Target, a Pseudomonas adhesin (possibly a single domain of it): MKRLGVPDNAAGRQMLTDHLTRSAKTDGNLINAFSNQYGKFEVRESLFMGPSGKAANFQSTFQVLDDGSRKLSTVIPLH

Starting binder, an antibody Fv: VH: EVQLVESGGGLVQPGGSLRLSCAASGFTFSNYYMVWVRQAPGKGLEWVAFIHSKGGSTYYADTMKGRFTISRDNSKNTLYLQMNSLRAEDTAVYYCTRLDPAPPDIDVWGQGTLVTVSS VL: DIQMTQSPSSLSASVGDRVTITCSASSSVLNVYWYQQKPGKSPKPWIYRTEDLASGVPSRFSGSGSGTDFTLTISSLQPEDFATYYCQHLWLGVFTFGQGTKVEIK

Predicted structure:
Amino acid sequence: MKRLGVPDNAAGRQMLTDHLTRSAKTDGNLINAFSNQYGKFEVRESLFMGPSGKAANFQSTFQVLDDGSRKLSTVIPLH
Amino acid sequence: EVQLVESGGGLVQPGGSLRLSCAASGFTFSNYYMVWVRQAPGKGLEWVAFIHSKGGSTYYADTMKGRFTISRDNSKNTLYLQMNSLRAEDTAVYYCTRLDPAPPDIDVWGQGTLVTVSS
Amino acid sequence: DIQMTQSPSSLSASVGDRVTITCSASSSVLNVYWYQQKPGKSPKPWIYRTEDLASGVPSRFSGSGSGTDFTLTISSLQPEDFATYYCQHLWLGVFTFGQGTKVEIK
Repeated sequence: MKRLGVPDNAAGRQMLTDHLTRSAKTDGNLINAFSNQYGKFEVRESLFMGPSGKAANFQSTFQVLDDGSRKLSTVIPLH
Repeated sequence: EVQLVESGGGLVQPGGSLRLSCAASGFTFSNYYMVWVRQAPGKGLEWVAFIHSKGGSTYYADTMKGRFTISRDNSKNTLYLQMNSLRAEDTAVYYCTRLDPAPPDIDVWGQGTLVTVSS
Repeated sequence: DIQMTQSPSSLSASVGDRVTITCSASSSVLNVYWYQQKPGKSPKPWIYRTEDLASGVPSRFSGSGSGTDFTLTISSLQPEDFATYYCQHLWLGVFTFGQGTKVEIK
């Protein structure tokens, strides 16, 4: 996160969360979908460019709610 | 039945090295993130390391960086922890754990293997 | 890095008591996960994503919270609830456990 220029605070976490929420509405980034006893889930990959102008890939897992909205469940930076 | 079985613990002198193994069965190993968690005798849980399901992305607790290496062999359903430059404070039960990616909780724990670092 | 601080470190209560354990994060987090550990046993998942009970967890347990403050509540303590409870946070592949809260029956 430092390399990207993202602050290590609530604002920085919200900045990444906002990006990931937008990426959940993007076509072509879905890499897996599945269901379990907890619900329906989608795994997506997205490229985030931080304030520093540097970028990183993120793998994110969303729960798909009954109204079609996505709730972020897990986010892992990829090397 | 989902199982994680650790091995390779034992007594080692300070500065020494030890390699832990964890045999996974009863699930598709290559679909899960894996985590090492340790617990010193009478103490709380401490995260050690994380590895992505494909093996490419790894993360470590600050106190283990540079000394410990997490790895996996998905063809053998096996997770590893290479521990170098061991110190007395590394004495703990080491748990092999499976991280469910949704919800992201540690849903399966092995029984643990004891590592004792002592002269 | 985010620190998770549990309070109290230990408590002693009677069967039937309402018990509340707190977990405070050093800065705002999305969710907290709870684990139960009995002596000599591996921990078990207990509450996931702040408020959702893991499979087999009795309904007397509940979780709540947001931001920096999270709680695990037992509405009516039972003898089998004697254990140590840990909160945990995960963000970007980094895990942090609270130090644990030991619950003893009076």

The site spanned a set of target strands, bearing F34, F41, Q59 and the stretch from L72 to P77, together with a helix carrying R13 and L16 and loop residues such as Y38 and H79. In the starting model, CDR-H1 and CDR-H2 met Q59 and the target's C-terminal end, while CDR-H3 lay against F34, Y38, F41, S73 and T74. CDR-L1 reached R13, and CDR-L3 covered a nonpolar patch around L16, F58 and V75.

Binder residues carry the prefix H: (heavy chain) or L: (light chain) and are numbered sequentially along each chain, not by an antibody scheme. Unprefixed residues belong to the target. All structures were modeled, and every outcome is a prediction drawn from them rather than a measurement. Each candidate was compared with the parent, the best design up to that point.

## Candidate 1: H:P103M

The CDR-H3 proline H:P103, which packed against Y38, was replaced by methionine. Computed binding went up, and the candidate became the parent. Methionine kept the Y38 contact, while the backbone hydrogen bond of neighboring H:A102 moved from N36 to S73. Exchanging a rigid ring for a flexible nonpolar side chain may have let the loop settle better against the target.

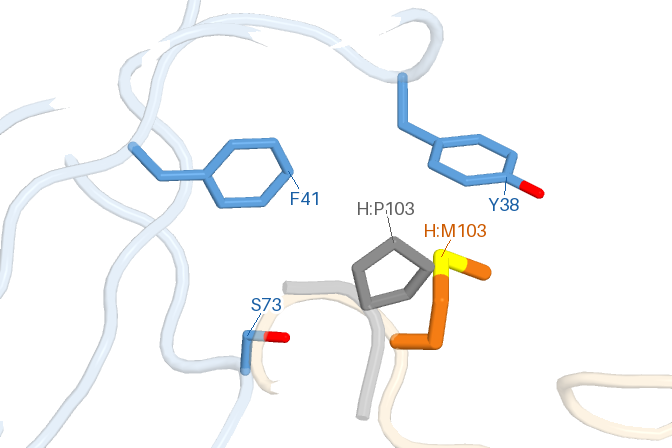
H:P103M near Y38, F41 and S73, with the old side chain in gray, the new one in orange and target residues in blue. These views use one predicted model apiece and draw its polar contacts as dashes; some don't hold up in repeat predictions, and the text doesn't count them.

## Candidate 2: H:Y33T

In CDR-H1, H:Y33 hydrogen-bonded to Q59 and packed against I76. Mutation to threonine gave a far poorer predicted binder, and the parent was kept. The complex could not be modeled with confidence, so no new contacts could be assigned. Threonine also has a hydroxyl, but it probably lacked the reach and broad ring that let tyrosine serve a polar and a nonpolar partner at once.

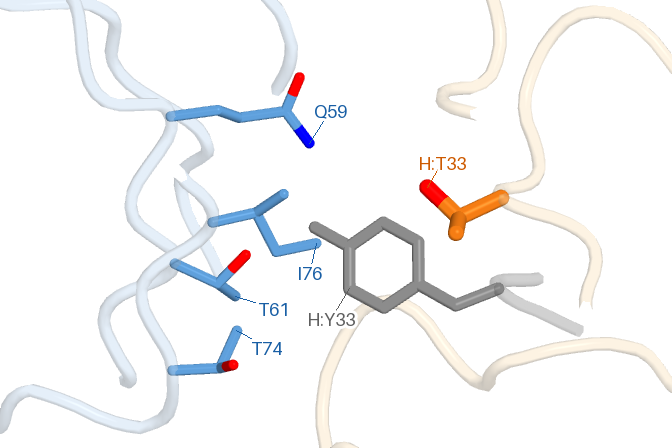
H:Y33T, shown with Q59, T61, T74 and I76 of the target.

## Candidate 3: H:H52S

This mutation put serine in place of H:H52, a CDR-H2 residue that both lay against Q59 and hydrogen-bonded to it. Predicted binding was sharply reduced, so the histidine stayed. No reliable binding arrangement emerged. Serine may have been too short to reach Q59 or to fill the space left by the imidazole ring.

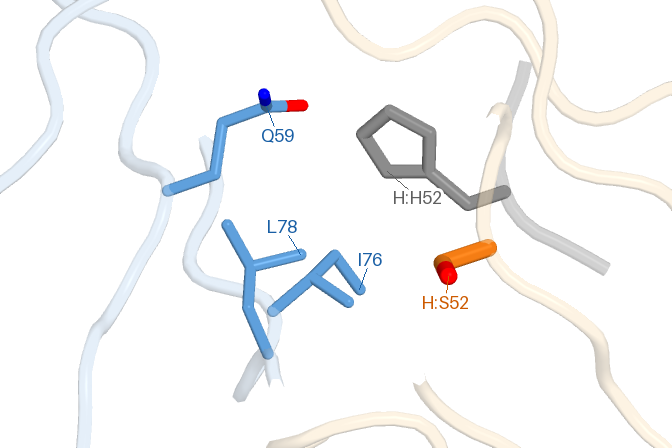
H:H52S and the target residues Q59, I76 and L78.

## Candidate 4: H:S57G

H:S57, also in CDR-H2, formed a hydrogen bond with the backbone of H79, the target's last residue. The glycine candidate ranked far worse and was set aside. Its placement on the target was too uncertain to interpret. Glycine removes the hydroxyl and loosens the backbone, and either effect could have unsettled this edge of the interface.

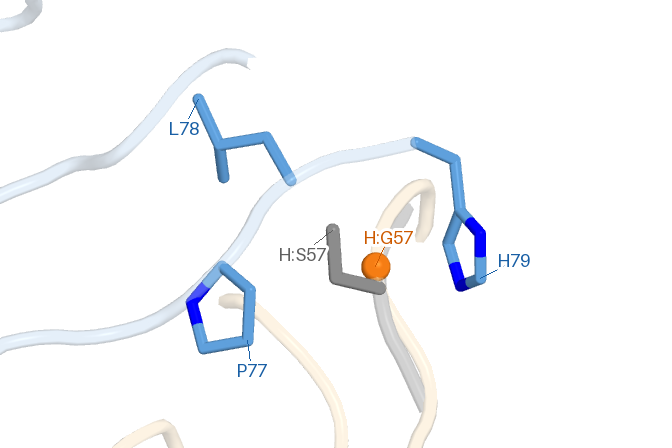
H:S57G beside P77, L78 and H79.

## Candidate 5: H:A102D

Aspartate was introduced at H:A102 in CDR-H3, where alanine packed on F34 and F41 and hydrogen-bonded to S73 through its backbone. The change was computed to be favorable and was carried forward with H:P103M.

The binder shifted on the target. H:D102 hydrogen-bonded to N32, packed against F34 and V43, and made a backbone hydrogen bond to T61, while H:M103 gained contact with F34. The backbone bond of H:P101 moved from T74 to Q59, H:S57 exchanged the backbone of H79 for that of L78, and H:H52 lost its bond to Q59. A carboxylate can accept a hydrogen bond from an asparagine amide, which alanine's methyl cannot, but the gain may have belonged to the whole rearrangement.

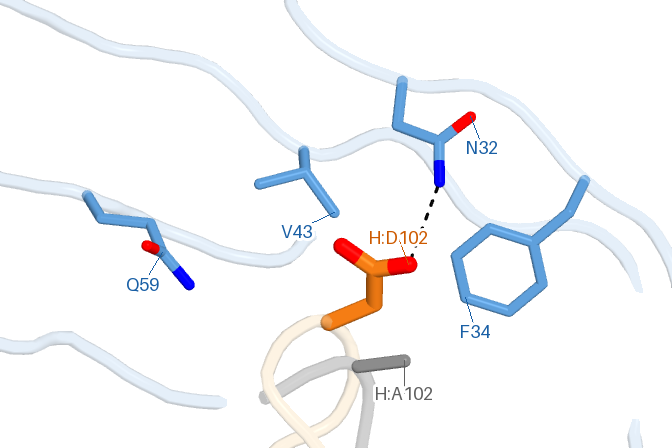
H:A102D with N32, F34, V43 and Q59, the previous binder superimposed on the new pose.

## Candidate 6: L:G93A

L:G93 in CDR-L3 only grazed V75, I76 and P77. With alanine there, the candidate was a better predicted binder and took over as the parent. The added methyl packed against P77, although H:F50 lost contact with I76 and H:Y59 lost its hydrogen bond to the P77 backbone. Filling a small nonpolar gap, and perhaps stiffening the loop, apparently outweighed those losses.

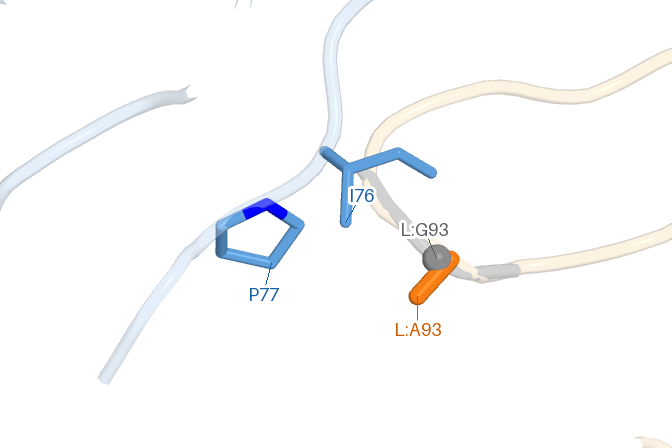
L:G93A next to I76 and P77.

## Candidate 7: L:W91H

The CDR-L3 tryptophan L:W91, which lay against R13, L16 and V75, was mutated to histidine. Computed binding fell steeply, and the mutation was dropped. Histidine retained only the R13 contact. In addition, L:I2 came away from R13, and the backbone-to-backbone hydrogen bond between L:L92 and V75 disappeared. The smaller, more polar ring probably could not bridge from the helix to the strand, leaving its neighbors less well positioned.

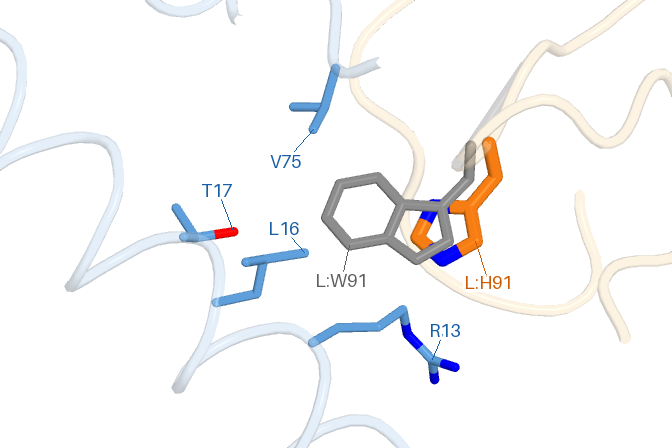
L:W91H among R13, L16, T17 and V75.

## Candidate 8: L:D52P

Proline replaced L:D52, a CDR-L2 residue in contact with Y38. The candidate ranked worse than the parent, which was retained. Proline still packed on Y38, so the contacts did not explain the decline. Its constraint on the backbone, or the loss of a polar side chain, may have been responsible.

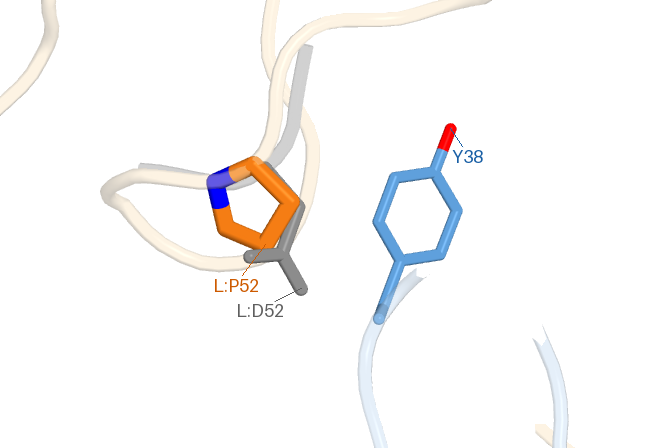
L:D52P alongside the target's Y38.

## Candidate 9: L:S28D

In the parent, L:S28 of CDR-L1 made only marginal contact with R13. Mutation to aspartate left predicted binding essentially unchanged, and serine was kept. The aspartate was just as peripheral and formed no salt bridge with the arginine. A solvent-exposed charge that does not pair closely with a partner would be expected to contribute little.

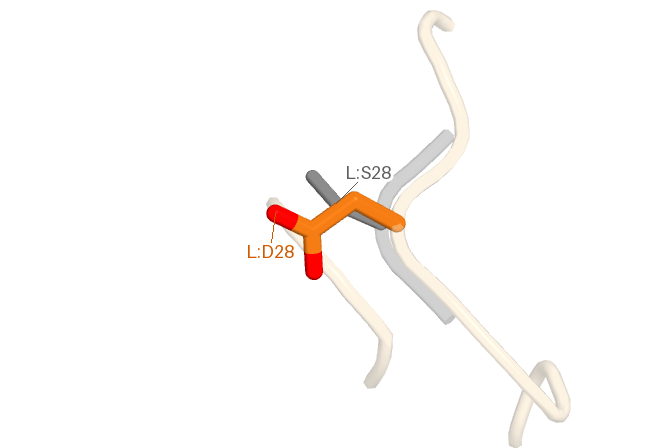
L:S28D, with no target residue near enough to be drawn.

## Candidate 10: L:L92W

L:L92 in CDR-L3 nestled among M1, L16, F58, V75 and P77, and its backbone hydrogen-bonded to that of V75. Substituting tryptophan was computed to be strongly unfavorable, so leucine remained.

Tryptophan touched the same residues and kept the backbone bond. Across the interface, H:F50 regained I76 and H:S57 returned from L78 to H79. These contacts did not account for so large a drop. One possibility is that the indole was too bulky for the pocket and nudged the binder into a poorer fit.

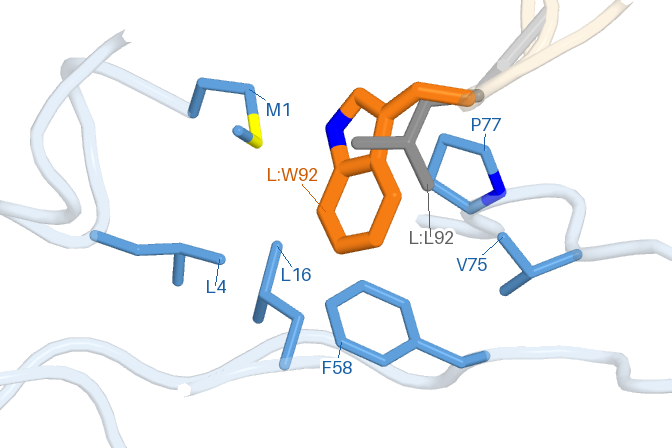
L:L92W surrounded by M1, L4, L16, F58, V75 and P77.

## Candidate 11: L:L92G

The same leucine, with its contacts to M1, L16, F58, V75 and P77, was changed to glycine. Predicted binding was reduced, and the parent stood. The backbone bond to V75 survived, but all of the side-chain packing was lost. Taken with the tryptophan result, this suggested a pocket suited to a medium-sized nonpolar residue, where overfilling cost more than leaving it empty.

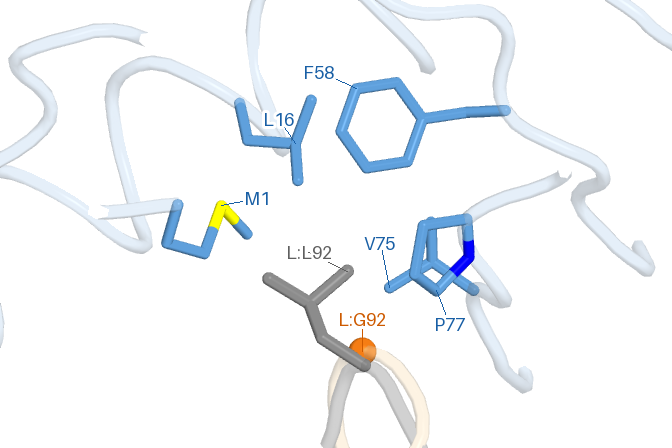
L:L92G with M1, L16, F58, V75 and P77.

## Candidate 12: H:Y33N

H:Y33, still bonded to Q59 and packed against I76, was mutated to asparagine. The result was a poorer predicted binder and was not adopted. Asparagine made no bond to Q59 and scarcely reached I76, and H:M103 lost its backbone hydrogen bond to T74. As with threonine, hydrogen-bonding ability seemed insufficient without the length and aromatic surface of tyrosine.

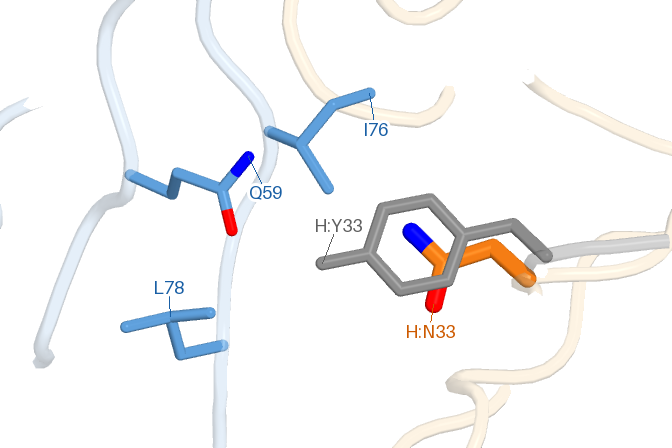
H:Y33N near Q59, I76 and L78.

## Candidate 13: H:M103P

This mutation restored the original proline in a parent that now carried H:D102 and L:A93. Here H:M103 packed on F34 and F41 and made a backbone hydrogen bond to T74. Computed binding went down, and methionine was retained.

Proline kept only the F34 contact. H:P101 also lost its bond to Q59, and H:D102 lost both V43 and its bond to T61. Proline is rigid and has no backbone NH, so it probably could not support this loop conformation. Methionine was thus preferred both before and after the binder shifted.

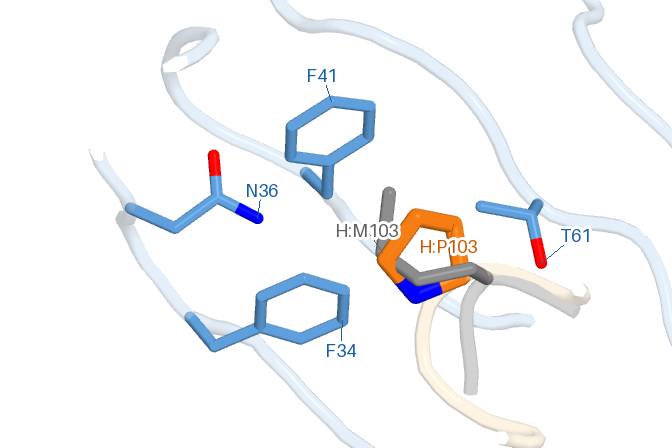
H:M103P, shown with F34, N36, F41 and T61.

## Candidate 14: L:D52W

Tryptophan was placed at L:D52, where aspartate rested against Y38. This candidate ranked worse and was not carried forward. The indole packed on both Y38 and F41, and L:R49 gained a hydrogen bond to S73. However, L:Y48 lost Y38 and H:M103 lost its backbone bond to T74. The large ring may have won its contacts by displacing more useful ones. Since proline also fared worse, the polarity of aspartate may have mattered too.

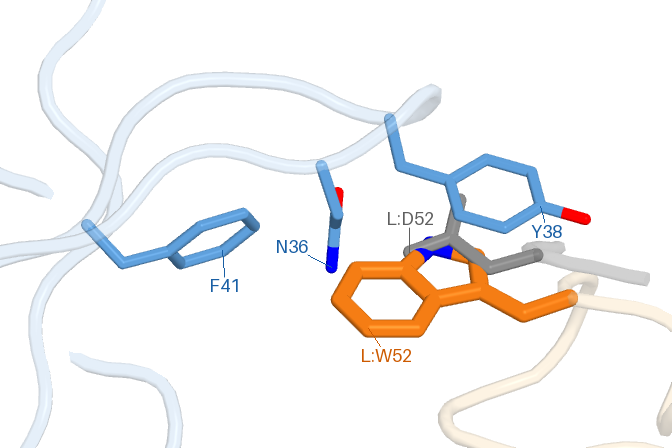
L:D52W beside N36, Y38 and F41.

## Candidate 15: L:L30F

L:L30 in CDR-L1, which packed against L72, was mutated to phenylalanine. The change was computed to be unfavorable, and the parent was kept. The ring maintained the L72 contact and also reached T17, so no lost contact explained the result. A flat, larger side chain may have fitted less well than leucine between helix and strand.

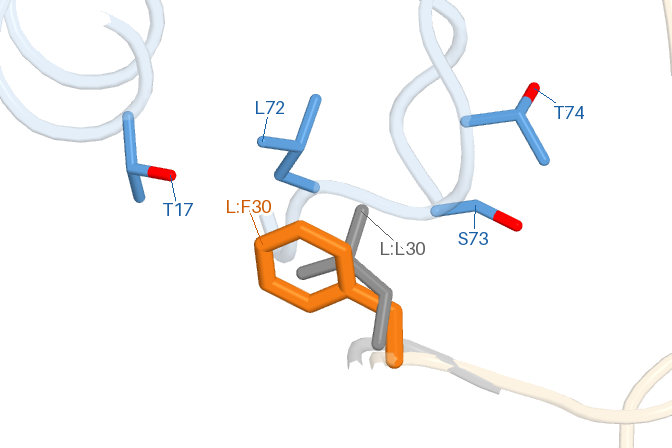
L:L30F with T17, L72, S73 and T74.

## Final design and preferences of the target

The best design was candidate 6, which combined H:P103M, H:A102D and L:G93A. It ranked far better than the starting Fv, and its interface was modeled with confidence.

Final sequence: VH: EVQLVESGGGLVQPGGSLRLSCAASGFTFSNYYMVWVRQAPGKGLEWVAFIHSKGGSTYYADTMKGRFTISRDNSKNTLYLQMNSLRAEDTAVYYCTRLDPDMPDIDVWGQGTLVTVSS VL: DIQMTQSPSSLSASVGDRVTITCSASSSVLNVYWYQQKPGKSPKPWIYRTEDLASGVPSRFSGSGSGTDFTLTISSLQPEDFATYYCQHLWLAVFTFGQGTKVEIK

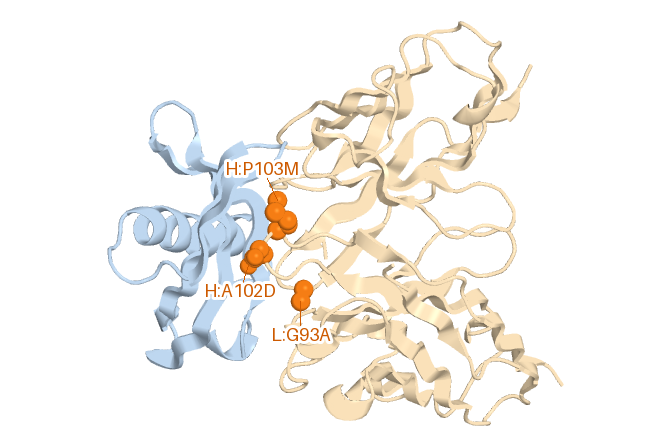
The whole final complex, with the target in pale blue, the binder in pale orange and the side chains that differ from the start as orange spheres.

On the heavy chain, the predictions favored a flexible nonpolar residue, H:M103, against F34 and F41, next to a short hydrogen-bond acceptor, H:D102, facing N32. In that arrangement the CDR-H3 backbone bonded to Q59, T61 and T74. They also favored tyrosine at H:33 to span Q59 and I76. H:H52 and H:S57 appeared worth keeping, although both were tested only before the shift that removed the histidine's hydrogen bond and changed the serine's partner.

On the light chain, the predictions favored closely matched side chains along CDR-L3: a large aromatic at L:91 over R13, L16 and V75, leucine at L:92 in the pocket by F58, and alanine at L:93 against P77.

The models argued against shortening H:Y33, H:H52, H:S57, L:W91 or L:L92, against proline at H:103 or L:52, and against bulky aromatics at L:30, L:52 or L:92. Adding an acid at L:28, near R13, brought no predicted benefit. Overall, they favored side chains that fitted the available space and preserved the backbone hydrogen bonds to the target's strands over those that simply touched more of the surface.